# Designing a minibinder against a DUF1269 protein

The target is a DUF1269 domain-containing protein from Actinomycetota.

Target sequence: MTDETLPGPVDFILVEFPGSADIGPAAQALTDLVDSGTVRLYDVAVLRKAADGSCLALDLGSSDDAGGFAPFAGARSDMFDETDLAESAEALEPDTIGLLVAYENAWAVPFVNAAFSAGAQVVASERIPAQTIVDVLEAAEAAENAL

Starting binder: SSAFEGLSPEARDYVRNRIRLYLKADLAQAMLERGRGSPATIKETFLEALDNPRAVYAPQGPGSARDLLEFIKRQKNPRAYEFAERELREERAQ

The two are predicted to dock like this:
Amino acid sequence: MTDETLPGPVDFILVEFPGSADIGPAAQALTDLVDSGTVRLYDVAVLRKAADGSCLALDLGSSDDAGGFAPFAGARSDMFDETDLAESAEALEPDTIGLLVAYENAWAVPFVNAAFSAGAQVVASERIPAQTIVDVLEAAEAAENAL
Amino acid sequence: SSAFEGLSPEARDYVRNRIRLYLKADLAQAMLERGRGSPATIKETFLEALDNPRAVYAPQGPGSARDLLEFIKRQKNPRAYEFAERELREERAQ
């Protein structure tokens, strides 16, 4: 018989930062989401892509280069394998930092379970990157300022 | 510890395979759009996304592989569709 408690939707992201970026604030924001129970982490990897194109997955448990992500060493799992990391690194521009995260949207668990118990089905679901939204808002501000 | 490890073995396999499928497809598309990776690397990444049927847990039976292909078609990036159609039009116009 199936599990009657469904997880929240599971997502992943690969975020690219400039190589000189301070990613500590992003690490803290993710920590806050985990500590509040808003998300649950399934896997986390930090990749450094050098200017010459070589790439290194950082050891979160022992690297000062982890950029504040050392606390997530315990969240590292085998969900992303070496091939996933290598292909992620191929997608990155030189001189960047890649953050690859898989997570459960734990905030949605009460809704998902109530809906499923009532016989619901997901009909449509889509993720819109925040970057796209920012581009639209900036365009709107530019148009407003021209008036 | 990772919440992934708290899942049953069957749920871990399902989640891993589903995420890997979409990750590989997204990475292949990103490589293509950004001009990163060799053609061989992009092809292999895309094939891994398509040919992972043995890792697919099929919760509703035989239709799951078909359902995954249809899901990819519905969720695939419209820009990837437009790119492919444009390449075909340009080849024909030559």

Structures and outcomes here are all computed: a prediction, not an assay, decides each verdict.

## Helices 1 and 2 and the acidic surface

R16->K/R36->K/E44->R/A58->G on this target: a probable large improvement over the start. Binder K16 rests against target M79, which R16 only grazed, and K36 keeps the salt bridge to target E93. R44 brushes target E87, while G58 makes no stable contact. Reversing the charge at 44 may suit this acidic surface, but no substitution can be credited alone. All four carry forward into the parent, the best design so far.

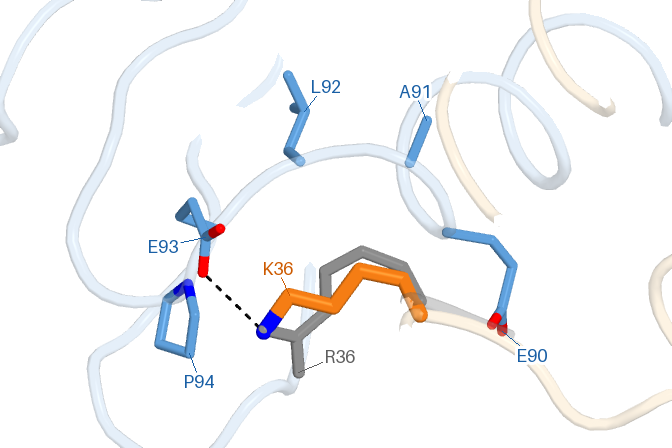
R36->K near target E90, A91, E93 and P94, with the old side chain gray, the new one orange and target residues blue. The close-ups each come from a single predicted structure, whose polar contacts are dashed; a bond that most other predictions lack is treated as absent in the text.

So, K36->R versus the parent: they are predicted to bind about equally. Arginine keeps the salt bridge to target E93 and lies against target A91 and P94. Either positive side chain serves, suggesting that position 36 does not drive the previous gain. The parent keeps K36.

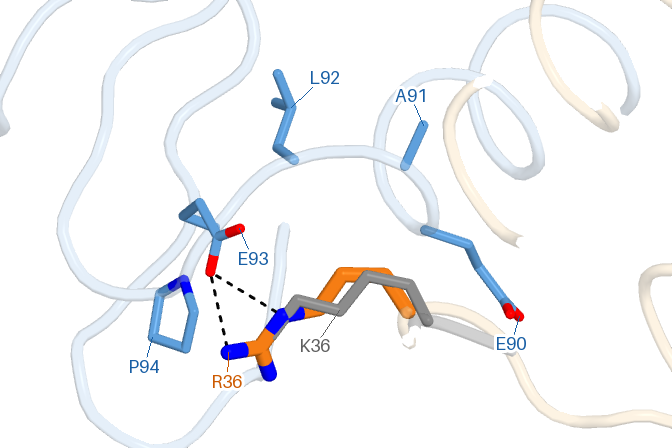
K36->R beside target residues E90 through P94.

The R20->K/R44->Y candidate shows greatly reduced predicted binding and is dropped. Binder K20 pairs with target D81 and D84, where R20 paired only with D81, so lost salt bridges are not the explanation. Y44 gives up a glancing contact with target E87. Removing a positive charge there may matter, but the two effects cannot be separated.

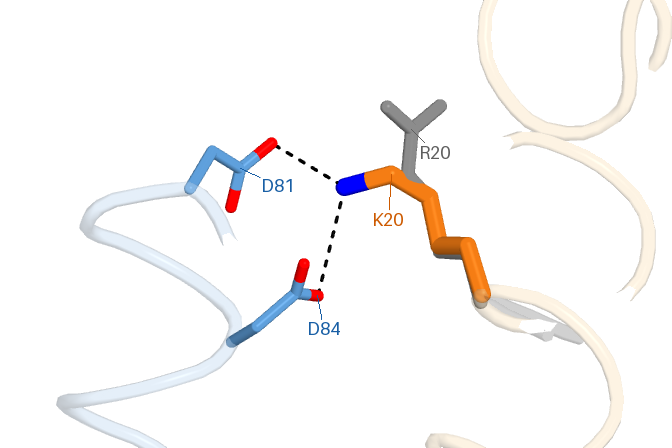
R20->K beside target D81 and D84.

## The N-terminal loop and the face of helix 1

In this model, F4->Y/Y22->I/K24->I/D26->L appears to leave the binder far worse at binding. In the parent, F4 nestles against target Y42, S77 and M79, Y22 and more faintly D26 touch target F12, and K24 pairs with target E87. The candidate cannot be placed reliably, so its contacts are unknown. Losing an aromatic ring and a salt bridge may contribute. The parent stands.

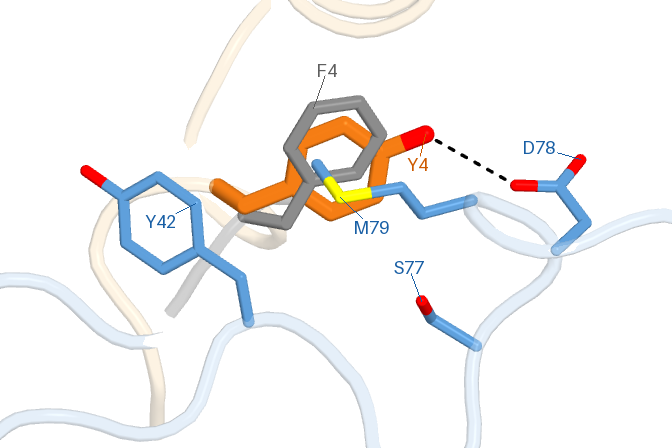
F4->Y beside target Y42, S77, D78 and M79.

For S2->Q/L27->I, the prediction is a large impairment. The parent's S2 hydrogen-bonds to the target backbone at Y42 and G74, and its L27 lies against target E87 and S88. No dependable arrangement emerges for the candidate, which is discarded. Longer glutamine or beta-branched isoleucine might fit these sites poorly.

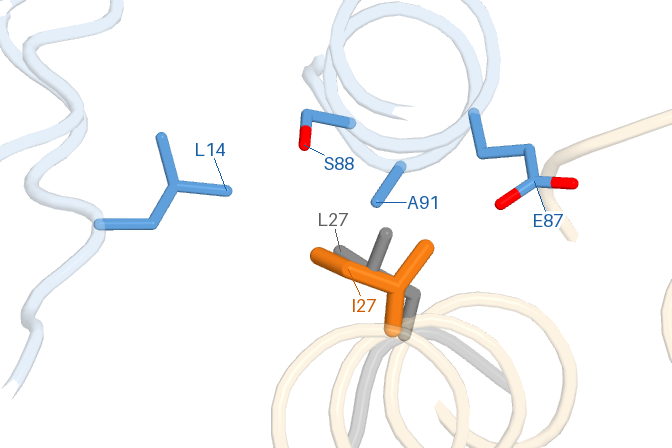
L27->I near target L14, E87, S88 and A91.

So, L23->Y/R34->F versus the parent: the candidate is expected to bind far more weakly. Binder L23 normally sits against target F12, F80 and D84, while binder R34 bridges to target E16 and hydrogen-bonds to the backbone of target A91. The new placement is uncertain, but tyrosine may crowd the first site, and phenylalanine's side chain can make neither polar contact. Neither is kept.

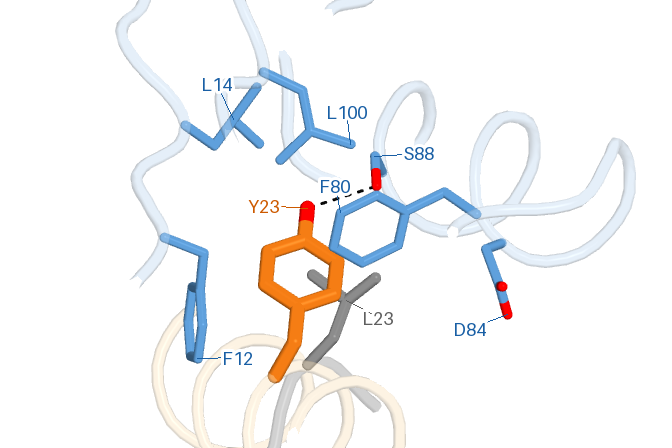
L23->Y among target F12, L14, F80, D84, S88 and L100.

## The binder's loops and the helical contacts

The N77->L candidate shows improved predicted binding and becomes the parent. Neither side chain makes a lasting target contact. Binder E48 no longer sits close to the like-charged target E87, but the contacts offer no direct explanation for the gain.

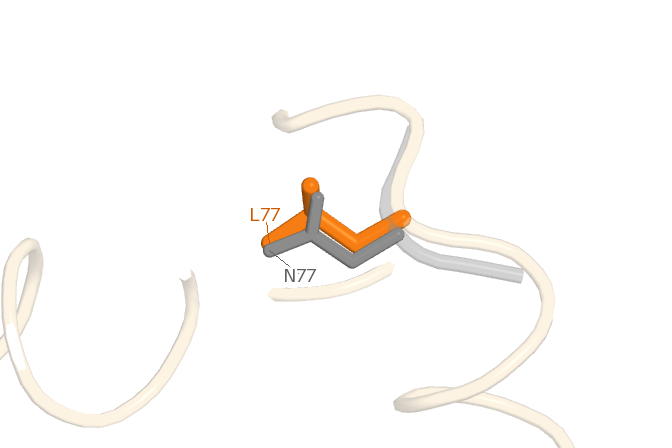
N77->L, with no target residue near enough to draw.

In this model, S2->T/L7->I/L23->E/D26->E appears to make binding much worse. The substitutions alter the binder loop that holds target Y42 and put a charge at 23, where leucine meets target F12 and F80. Burying a carboxylate there, near target D84, is plausibly costly, though with four changes and no reliable placement the cause stays open. The parent is unchanged.

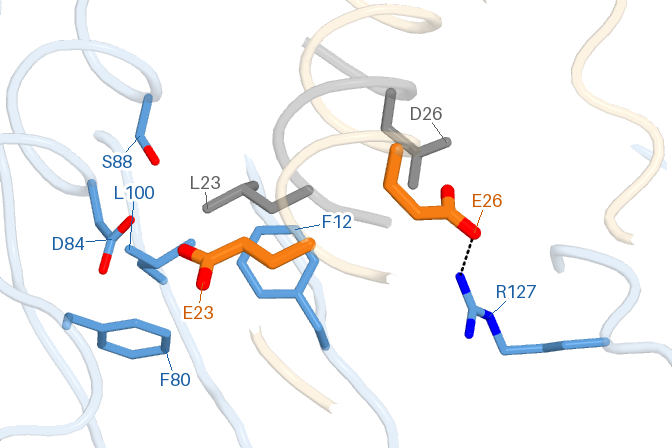
L23->E/D26->E near target F12, F80, D84 and R127.

L7->W/M31->L on this target: a probable large impairment, so neither is adopted. Binder W7 touches target P7 instead of Y42, and binder S2 loses its hold on target Y42, G74 and A75. The bulky ring may displace the loop. Binder L31 also loses methionine's contact with target E87, keeping E90 and A91, so either substitution could contribute.

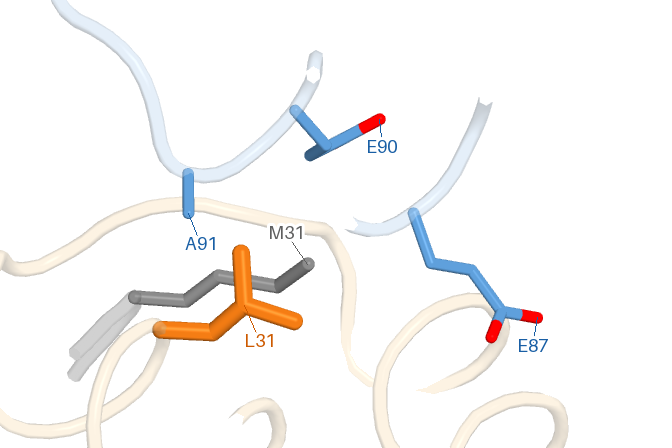
M31->L beside target E87, E90 and A91.

So, K16->R/T41->A versus the parent: predicted binding is about the same, and the parent stays. Binder R16 still touches target M79, adding a hydrogen bond to its backbone and salt bridges to target D81 and D84. Binder A41 loses threonine's contact with target E90. These effects may cancel, or each may matter little.

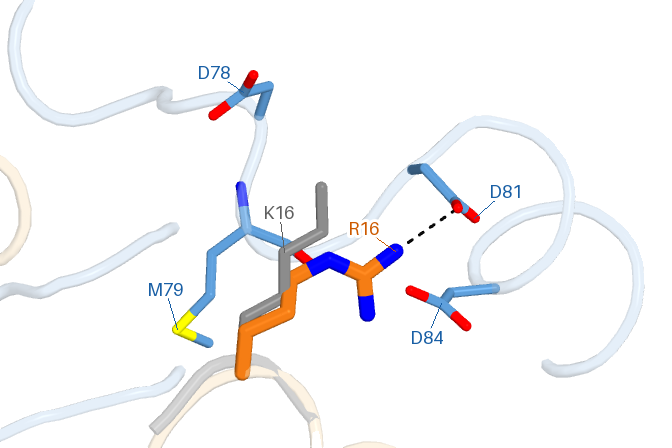
K16->R beside target D78, M79, D81 and D84.

## Helix 2 and its surroundings

The Y22->F/K36->S/T45->L/A93->S candidate shows sharply reduced computed binding and is set aside. Binder F22 only grazes target F12, where tyrosine sat firmly, and S36 loses the salt bridge to target E93. Binder L45 still meets target E87, and binder position 93 stays out of contact. The weakened contacts at 22 and 36 are plausible causes, though neither is isolated.

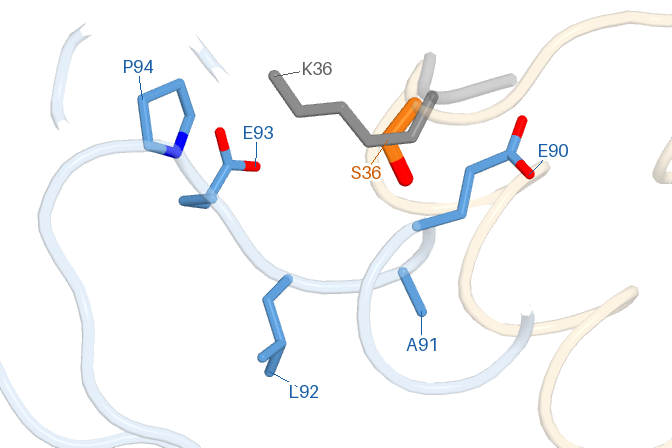
K36->S beside target residues E90 through P94.

In this model, N52->A appears to leave the binder far worse at binding. Neither residue steadily touches the target, and binder R20 and K24 even gain salt bridges to target D84, so the contacts do not explain the loss. Asparagine may support the binder's own shape, and the parent retains it.

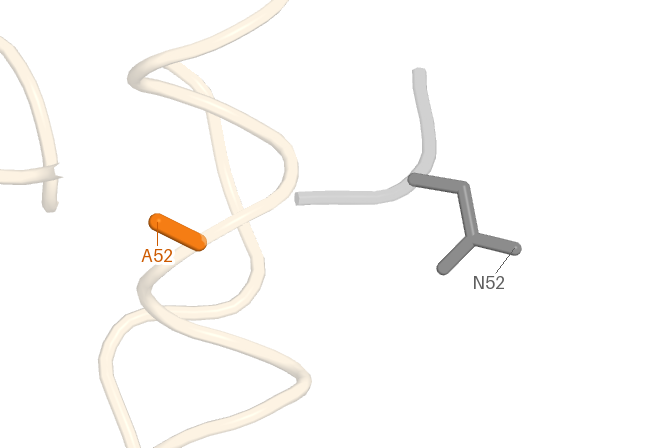
N52->A, with the old binder overlaid on the new pose and no target residue near enough to draw.

For F46->L/P53->Y, the prediction is an improvement, and both enter the parent. Neither position has a stable target contact before or after. Elsewhere, binder V15 gains contact with target V10 and binder K16 pairs with target D78, while binder L23 and M31 lose contact with target D84 and E87, respectively. Changes within helix 2 may reseat helix 1, but the credit cannot be divided.

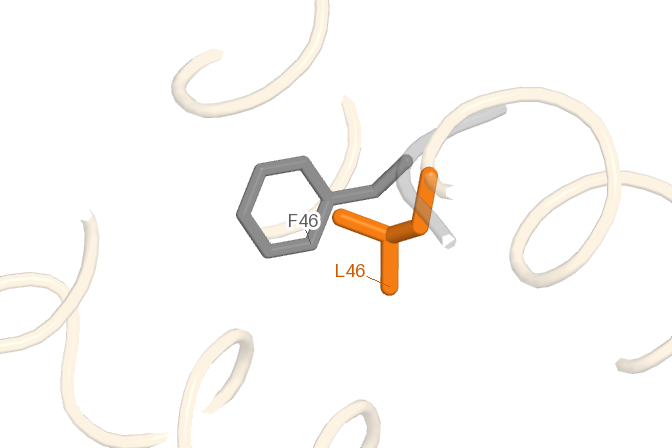
F46->L, with no target residue within drawing range.

So, E48->Y versus the new parent: they are expected to bind similarly. Tyrosine removes a negative charge near target E87 and rests against target T83. Both changes look helpful, so the tie suggests that this repulsion costs little. E48 stays.

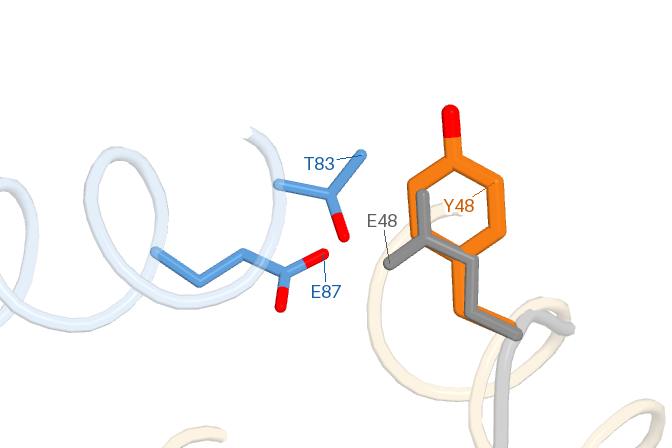
E48->Y beside target T83 and E87.

## The loop at position 36 and the contacts along helix 1

The K36->Q candidate shows essentially unchanged predicted binding. Glutamine trades the salt bridge to target E93 for hydrogen bonds to target K49 and E93, and still touches target A91. A long polar side chain apparently suffices without a charge. The parent keeps lysine.

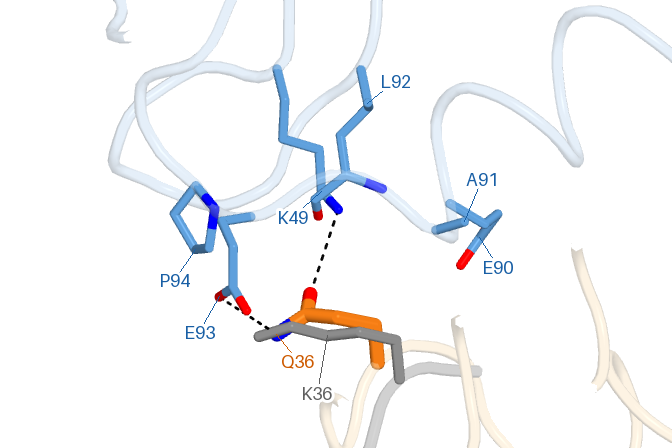
K36->Q near target K49, A91 and E93.

In this model, I19->V appears to leave the binder no better or worse at binding. The shorter valine loses target V10 and D11 but keeps F12, M79 and F80, suggesting that this hydrophobic cluster is the more important part of the contact. I19 remains.

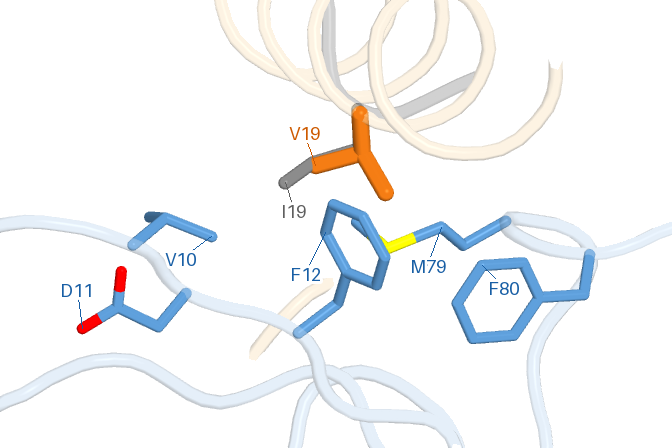
I19->V among target V10, D11, F12, M79 and F80.

D13->A/K36->Q on this target: a probable wash, leaving the parent in place. Binder Q36 again replaces the salt bridge with hydrogen bonds to target K49 and E93. Binder position 13 has no stable target contact in either form, and removing its negative charge brings no evident benefit.

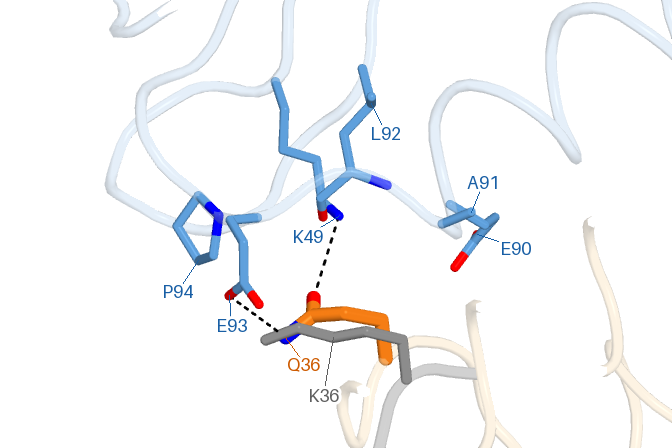
K36->Q with target K49 and E90 through P94.

So, F4->Y/K24->E/L27->F/K36->V versus the parent: the candidate is predicted to bind far more weakly and is rejected. Binder E24 faces target D84 and E87 with a like charge where lysine made salt bridges, and V36 loses the bridge to target E93. Binder Y4 loses target S77, although F27 adds contact with target L14. The charge mismatch is a likely contributor, but it is not tested alone.

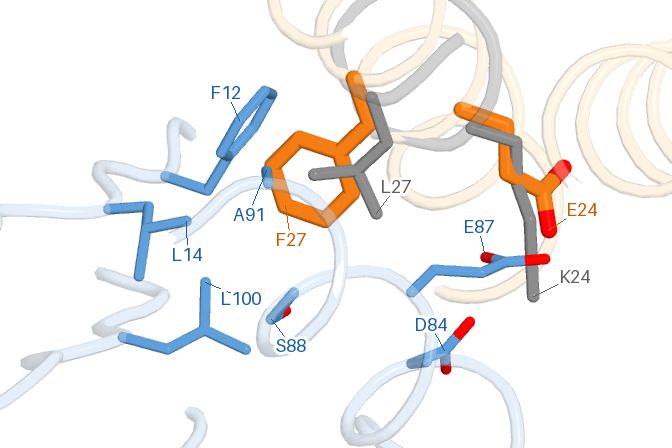
L27->F/K24->E near target F12, L14, D84, E87 and S88.

## The whole interface

The best design comes from the F46->L/P53->Y candidate. It carries R16->K/R36->K/E44->R/F46->L/P53->Y/A58->G/N77->L and is predicted to bind far better than the start, with a confidently modelled interface.

Final binder: SSAFEGLSPEARDYVKNRIRLYLKADLAQAMLERGKGSPATIKRTLLEALDNYRAVYGPQGPGSARDLLEFIKRQKLPRAYEFAERELREERAQ

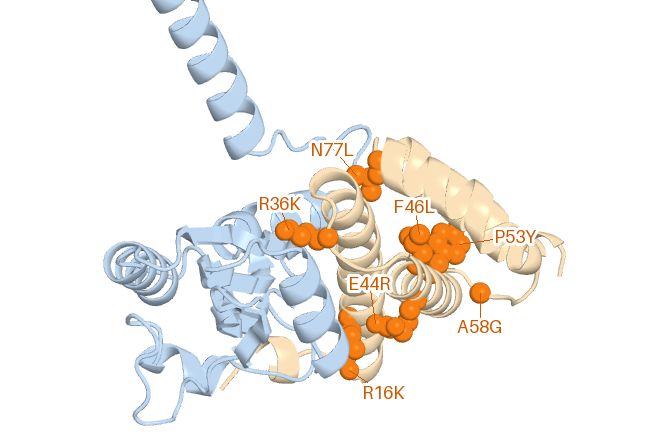
The final complex, with the target pale blue, the binder pale orange and side chains that differ from the start as orange spheres.

The predictions favor a binder whose N-terminal S2, A3, F4 and L7 fit closely around target Y42. On helix 1, they favor nonpolar V15, I19 and L23 and aromatic Y22 over the target patch of V10, F12, M79 and F80, with valine tolerated at 19. Binder L27 and M31 extend this packing along the target helix from E87 to A91.

Around that core, the favored designs meet the target's acids with positive side chains: binder K16 with target D78, R20 and K24 with target D81, D84 and E87, and R34 with target E16. At binder position 36, lysine, arginine or glutamine can engage target E93.

The predictions disfavor combinations that put acids at binder 23 or 24, bulky rings at 7, 23 or 34, or short side chains at 36, although none of these is tested singly. They also respond to positions outside the contact surface, favoring a binder that keeps N52 and carries L77 and the L46/Y53 pair.